# Design review: a minibinder for a DUF6285 protein

The target was a DUF6285 domain-containing protein from Gammaproteobacteria, possibly a single domain of it.

Target sequence: MYSAPPHAQEMISALSRFIRNDVIPQLQPYQQFQSKVAINLLEILRREFHSRGEISERQRQRLQRILDSEVDDLAQLNSQLLDKLRGGDVTCTDMLVKRHIQQSLEENLSISNPRWLEPY

Starting minibinder: PDFLSDSDDRELRSALKIVLRALRDGDVDEKQIRSLREALADFKRFAKKHGPLFGPVIDSFATLFELAFELITSS

In silico complex, binder last:
């Protein structure tokens, strides 16, 4: 539950800027590498806090439509889709399923590695 | 807490590119299917290794990889 001021995303951004701008220039090369890894972790967390709720809701709604299901749990919906694919009830020609999986991969990538979504 | 090494990041990025290209193009041969199967195994291993730290993000990726693999390999 995120209810504290300042917003968690703003606090993470401030930490990232401090480490990048004020700390890293003072460090030896091996410490610079470790600090850049820490910044990547903070940026992933920032995007998680910012986007996960909205992304999960979109993925849930698409799956509920595809599966004609009232289940709210995303993990359960994904398990239902997997079972239908393995059982042959849904095939590779189902464009809604194909688009949903592609969109879901891109949505999750926007949290973990958004630069991979850039053209080129 | 540990973060993905450069080699782990490169490996995951490569696996993701293979999956996305296969979904987009839809033309996948047996060599590409083996690569997809290996990529799925890699994601499951990484999700197990890093789950305490980034579980929801990594698990969600591994789940989507499994769905993509089943879709691409189903007839």
């Amino acid at each position: 539950m995120y209810s504290a001021p300042p917003h968690a995303q703003e606090m993470i951004s401030a930490l990232s800027r401090f480490i990048r701008n004020d700390v890293i220039p003072q460090l030896q090369p091996y410490q610079q590498f470790q600090s850049k890894v820490a910044i990547n972790l903070l940026e992933i967390l920032r995007r998680e806090f910012h986007s996960r709720g909205e992304i999960s809701e979109r993925q849930r709604q698409r799956l509920q439509r595809i599966l004609d299901s009232e289940v709210d749990d995303l993990a359960q919906l994904n398990s239902q889709l997997l079972d239908k694919l393995r059982g042959g009830d849904v095939t590779c020609t189902d464009m809604l399923v194909k688009r949903h999986i592609q969109q879901s991969l891109e949505e999750n990538l926007s949290i973990s590695n958004p630069r991979w979504l850039e053209p080129y | 807490p540990d973060f993905l090494s450069d080699s782990d990041d490169r490996e995951l990025r490569s696996a993701l590119k293979i999956v996305l290209r296969a979904l987009r193009d839809g033309d996948v041969d047996e060599k590409q299917i083996r690569s997809l199967r290996e990529a799925l195994a890699d994601f499951k291993r990484f999700a197990k290794k890093h789950g305490p730290l980034f579980g929801p993000v990594i698990d969600s990726f591994a789940t989507l990889f499994e769905l993509a693999f089943e879709l691409i390999t189903s007839s």

All structures and binding outcomes here came from computation, not from measurement.

## The faces around target Leu105 and Trp116

With the starting design as the template, changing binder leucine 16 to alanine and phenylalanine 65 to arginine lowered predicted affinity. Leu16, in the first helix, had rested on target Leu109 and Trp116, and Phe65, in the second, on target Leu105. The mutant could not be placed reliably, perhaps because alanine left a gap or arginine put charge against a hydrocarbon surface.

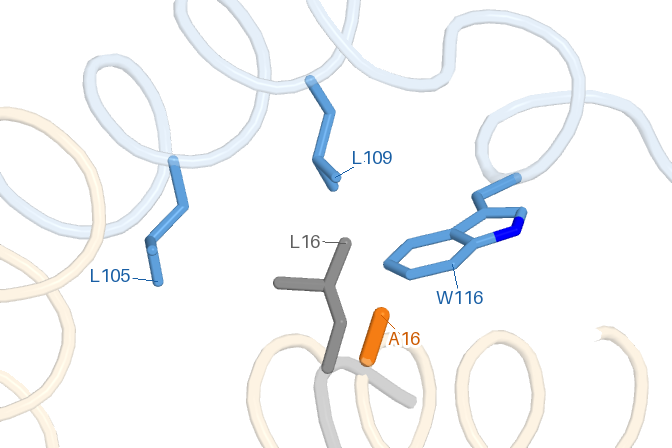
Leucine 16 to alanine beside target Leu105, Leu109 and Trp116, with the old side chain gray, the new one orange and target residues blue. In every panel, a dashed line is a polar contact in that particular model; the discussion ignores those that don't recur across predictions.

The mutant combining phenylalanine 3 to methionine with phenylalanine 65 to tyrosine was predicted to be affinity-lowering. Phe3, in the binder's N-terminal loop, had covered target Val37, Asn40, Leu41 and Ile44. No dependable complex emerged, and either the lost ring or the added hydroxyl near target Leu105 could have been responsible.

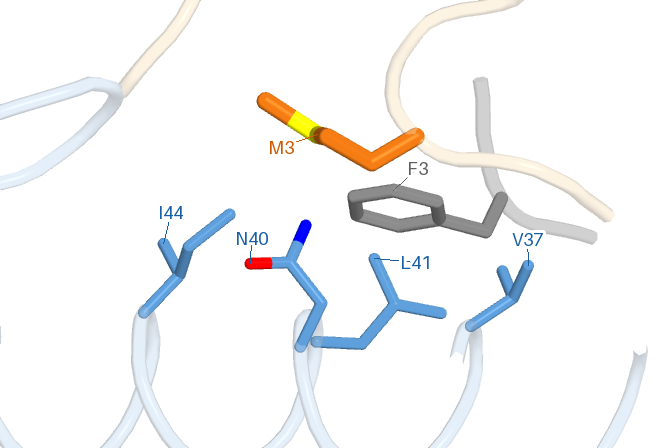
Phenylalanine 3 to methionine near target Val37, Asn40, Leu41 and Ile44.

Between the template and a mutant with proline 1 to tryptophan and glutamate 66 to tryptophan, neither was the better predicted binder. Where Pro1 had lacked a steady partner, Trp1 met target Asn113 and Trp116 and hydrogen-bonded to the Ser112 backbone. Position 66 gave up target Leu82 and a salt bridge to Arg86. The binder shifted, gains and losses apparently cancelled, and the template stayed.

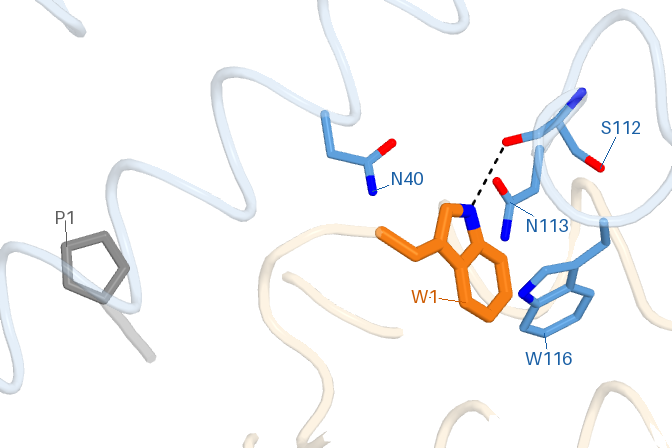
Proline 1 to tryptophan near target Ser112, Asn113 and Trp116, with the old binder laid onto the new pose.

## The surface around target Ser104 and Asn108

Changing leucine 12 to isoleucine, arginine 24 to phenylalanine and leucine 64 to tyrosine lowered predicted affinity from the template's baseline. Binder Leu12 had only grazed target Trp116, and Arg24 target Lys98 and Gln102, whereas Leu64 had sat against target Ser104, Leu105 and Asn108. Tyrosine may have been too bulky there, but the mutant's placement was too uncertain to tell.

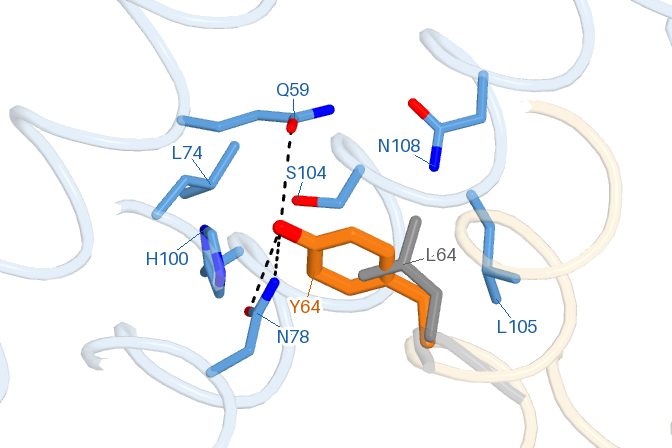
Leucine 64 to tyrosine near target His100, Ser104, Leu105 and Asn108.

The mutant with threonine 63 to histidine, leucine 64 to glutamine and serine 74 to glutamine was also classed as affinity-lowering by the prediction. Binder Thr63 had touched target Asn78, and Ser74, past the second helix, had brushed target Leu85, Thr91 and Cys92. All the replacements reached farther, so crowding was plausible, though no trustworthy pose showed it.

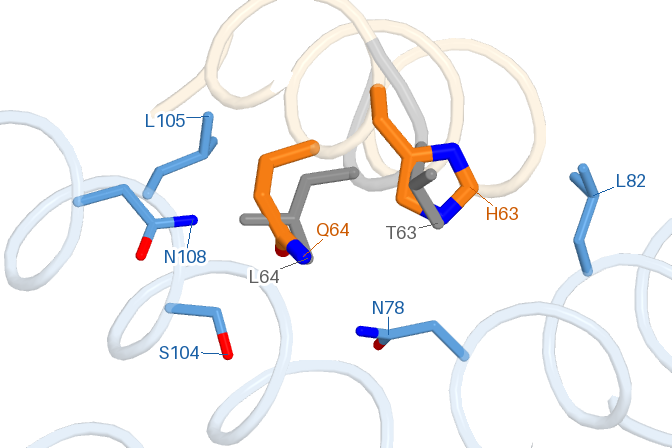
Leucine 64 to glutamine and threonine 63 to histidine near target Asn78, Ser104, Leu105 and Asn108.

## Target Leu85 and its neighbours

Of the template and the mutant with aspartate 2 to serine and leucine 71 to phenylalanine, the mutant was by far the better predicted binder. Late in the second helix, Phe71 kept leucine's contacts with target Leu85, Cys92, Lys98 and Ile101 and added Thr91, Asp94 and Val97. The ring probably filled a pocket that leucine had left partly empty. Ser2 only skimmed the target, but neighbouring Pro1 settled onto target Lys36 and Val37, so both changes may have mattered. This mutant became the template.

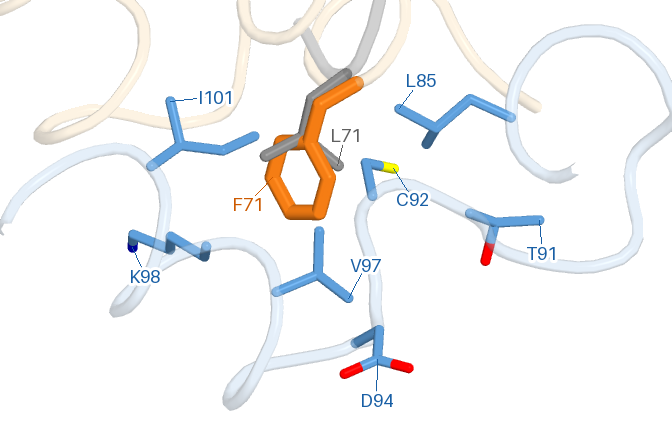
Leucine 71 to phenylalanine among target Leu85, Thr91, Cys92, Val97, Lys98 and Ile101.

Changing phenylalanine 65 to methionine and glutamate 66 to asparagine held predicted affinity near baseline, and the template stayed. Met65 still covered target Leu105, while Asn66 lost the salt bridge to target Arg86. That bridge had now vanished twice without net cost, suggesting it was dispensable.

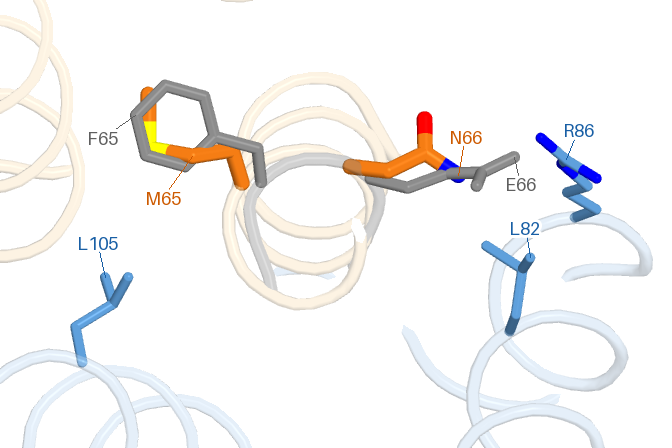
Glutamate 66 to asparagine and phenylalanine 65 to methionine beside target Leu82, Arg86 and Leu105.

## Target Ser104 to Asn108 and the binder's ends

The mutant with leucine 20 to arginine and leucine 64 to aspartate was predicted to be affinity-enhancing and became the template. In the first helix, position 20 traded contact with target Leu105 for a salt bridge to Glu106. Asp64 stayed against target Ser104 and Leu105 and hydrogen-bonded to Ser104 and Asn108. Both leucines had lain beside polar groups they could not bond with, which likely explained the gain, although the changes were not tested separately.

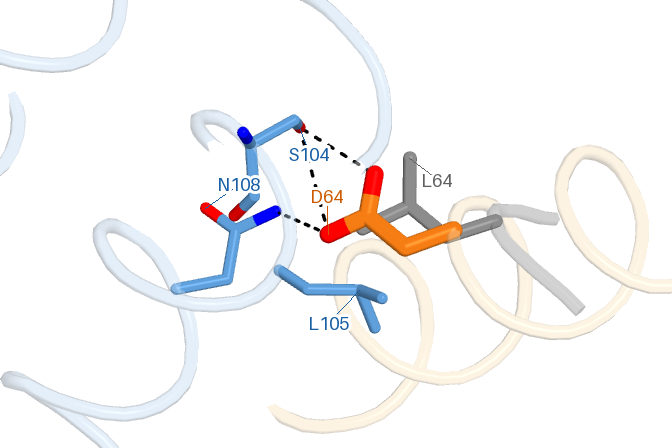
Leucine 64 to aspartate beside target Ser104, Leu105 and Asn108.

Between the template and a mutant with serine 2 to methionine and serine 74 to tryptophan, the better predicted binder was the template. Met2, like serine, hardly engaged the target. Trp74 lay against target Thr91 and Cys92 but lost serine's hydrogen bond to the Cys92 backbone, which extra bulk apparently did not repay.

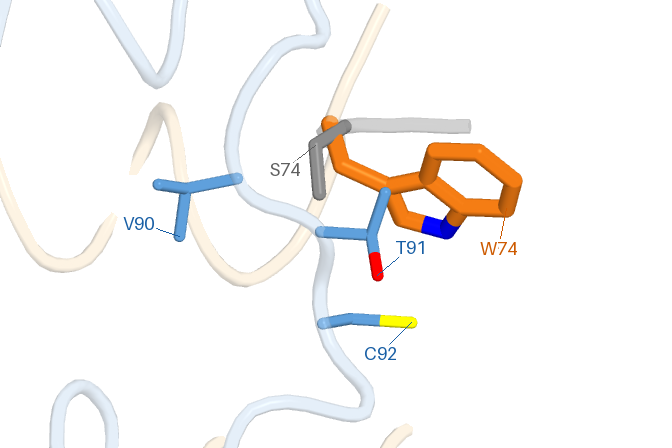
Serine 74 to tryptophan beside target Val90, Thr91 and Cys92.

Relative to the template, proline 1 to serine with aspartate 64 to asparagine lowered predicted affinity. Ser1 abandoned proline's contacts with target Phe33, Lys36 and Val37. Asn64 kept the hydrogen bond to target Asn108 but not to Ser104. Either loss could have contributed.

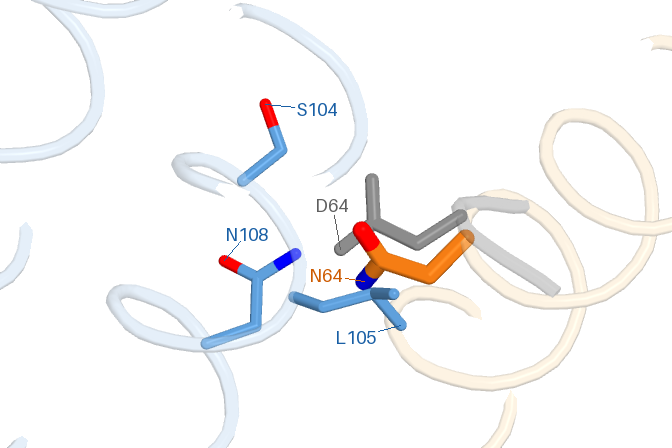
Aspartate 64 to asparagine beside target Ser104, Leu105 and Asn108.

The mutant with phenylalanine 3 to serine and arginine 24 to tyrosine was computed to be strongly affinity-lowering. Tyr24 gained contact with target Gln102 and a hydrogen bond to Glu106, but Ser3 left target Leu41 and Ile44. Uncovering that hydrophobic patch was a plausible cost, though the two changes could not be disentangled.

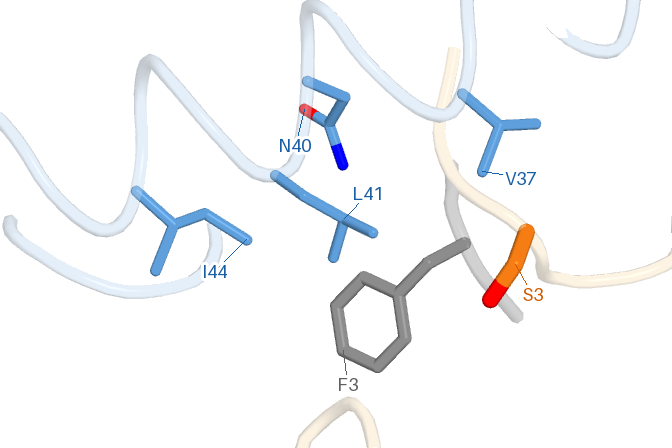
Phenylalanine 3 to serine near target Val37, Asn40, Leu41 and Ile44.

Of the template and the mutant with leucine 4 to phenylalanine and aspartate 64 to asparagine, the template was expected to bind better. Phe4 lost leucine's contact with target Trp116. Asn64 hydrogen-bonded to the target's Leu105 backbone instead of to Ser104 and Asn108. Both Asn64 mutants lost the Ser104 bond, hinting that a carboxylate suited this site better than an amide, though each carried another change.

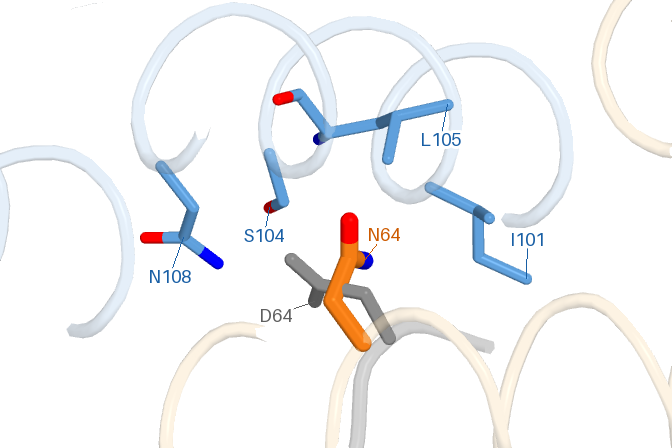
Aspartate 64 to asparagine near target Ile101, Ser104, Leu105 and Asn108.

## The patches at target Trp116, Leu105 and Leu41

Changing leucine 4 to tyrosine, leucine 16 to valine and phenylalanine 61 to isoleucine raised predicted affinity above baseline, giving a new template. Tyr4 kept contact with target Trp116 and added a hydrogen bond to Asn113, which phenylalanine's side chain could not have offered. Val16 still met target Leu109 and Trp116, while Ile61 kept Leu109 and exchanged Trp116 for Asn108. The smaller side chains may have let the helices seat more closely, but no single change could be credited.

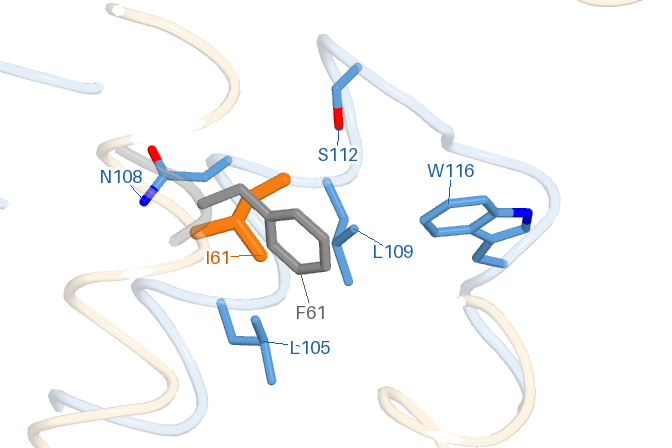
Phenylalanine 61 to isoleucine among target Leu105, Asn108, Leu109, Ser112 and Trp116.

The mutant with leucine 36 to alanine and phenylalanine 65 to leucine was predicted to be affinity-preserving and was not adopted. Binder position 36, in the second helix, had no steady target contact either way. Leu65 still covered target Leu105, as methionine had, so this site seemed to need a nonpolar side chain but not a ring.

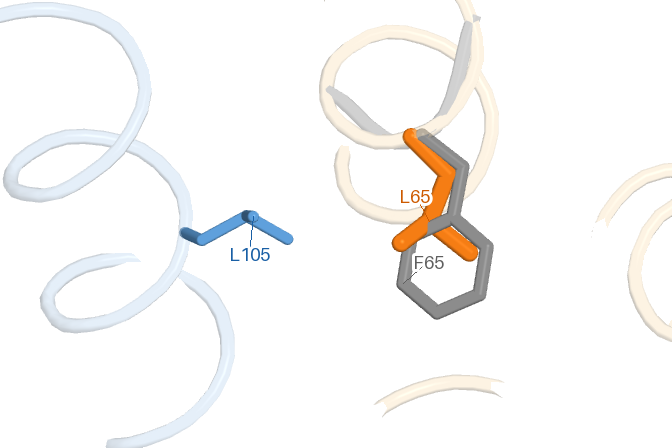
Phenylalanine 65 to leucine beside target Leu105.

Between the template and a mutant with phenylalanine 3 to glycine and phenylalanine 54 to tyrosine, neither was predicted to bind better, so the template stayed. Gly3 let go of target Leu41 and Ile44, while Tyr54, in the second helix, kept Leu41 and gained Ile44. Tyrosine may have covered for the missing ring, which would explain why this mutant fared better than the Ser3 one.

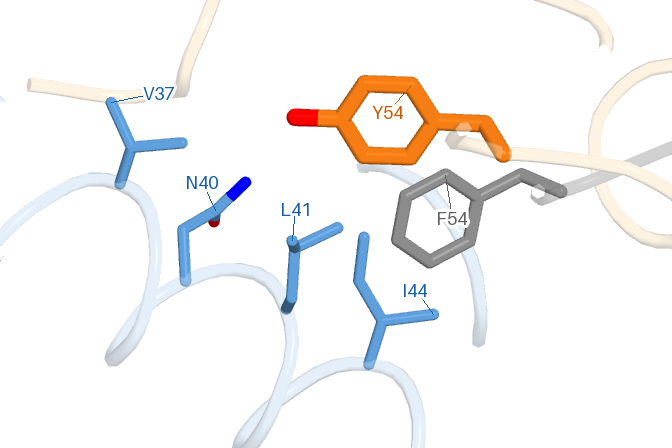
Phenylalanine 54 to tyrosine near target Val37, Asn40, Leu41 and Ile44.

## The region of target Arg86 and Ile101

Against the template, tyrosine 4 to arginine, alanine 68 to valine and glutamate 70 to arginine together lowered predicted affinity. Arg4 lost target Asn113 and Trp116, and Val68, like alanine, only grazed target Ile101. Position 70 lost target Leu82 and replaced its salt bridge to Arg86 with a close pairing of positive charges. Repulsion and the lost Tyr4 contacts were both likely costs.

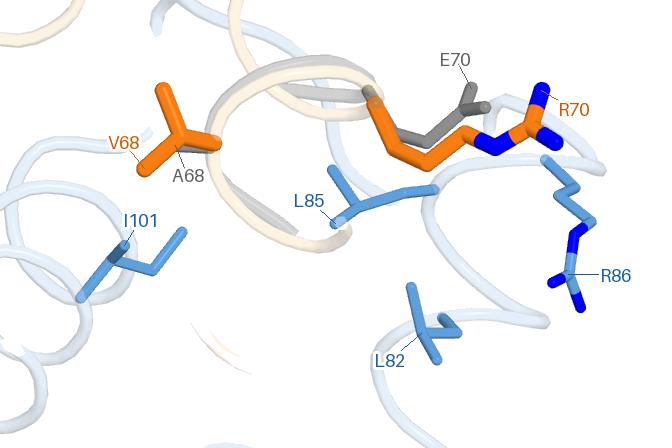
Glutamate 70 to arginine and alanine 68 to valine near target Leu82, Leu85, Arg86 and Ile101.

The mutant with valine 57 to isoleucine, alanine 68 to glutamate and phenylalanine 71 to proline was predicted to be severely affinity-lowering. Binder Val57 had touched target Ser112. No credible complex was obtained, but proline probably emptied Phe71's pocket and disturbed the helix, and Glu68 may have brought charge too near target Ile101.

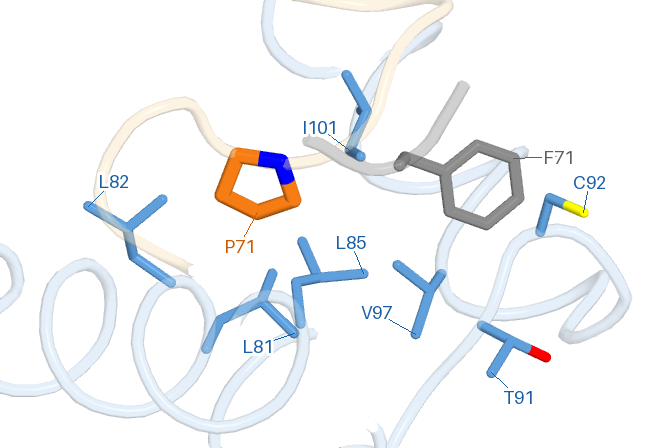
Phenylalanine 71 to proline near target Leu85, Cys92, Val97 and Ile101, with the mutant laid onto the earlier design's pose.

## The interface as a whole

The best design carried Ser2, Tyr4, Val16, Arg20, Ile61, Asp64 and Phe71. It was predicted to bind far better than the start, with a confidently modelled interface.

Final sequence: PSFYSDSDDRELRSAVKIVRRALRDGDVDEKQIRSLREALADFKRFAKKHGPLFGPVIDSIATDFELAFEFITSS

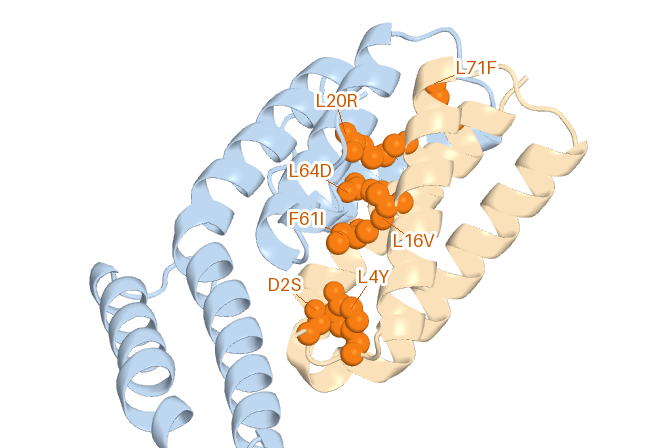
The whole final complex, with the target pale blue, the binder pale orange and side chains that differ from the start as orange spheres.

Every mutant combined changes, so preferences at single positions remained inferences. The predictions favored a large aromatic at binder position 71, in the pocket lined by target Leu85, Cys92, Val97 and Ile101. They favored moderate hydrophobic side chains at 16 and 61 against target Leu109, a nonpolar one at 65 on Leu105, tyrosine at 4 beside Asn113 and Trp116, and an aromatic at 3 or 54 covering Leu41 and Ile44.

The favored polar pairings were binder Arg20 with target Glu106, Asp64 with Ser104 and Asn108, Glu70 with Arg86, and Ser74 with the Cys92 backbone. Binder positions 36 and 66 appeared tolerant. The predictions argued against mutants with tyrosine, glutamine or asparagine at 64, arginine or tyrosine at 65, positive charge at 70, proline at 71 or larger side chains at 74.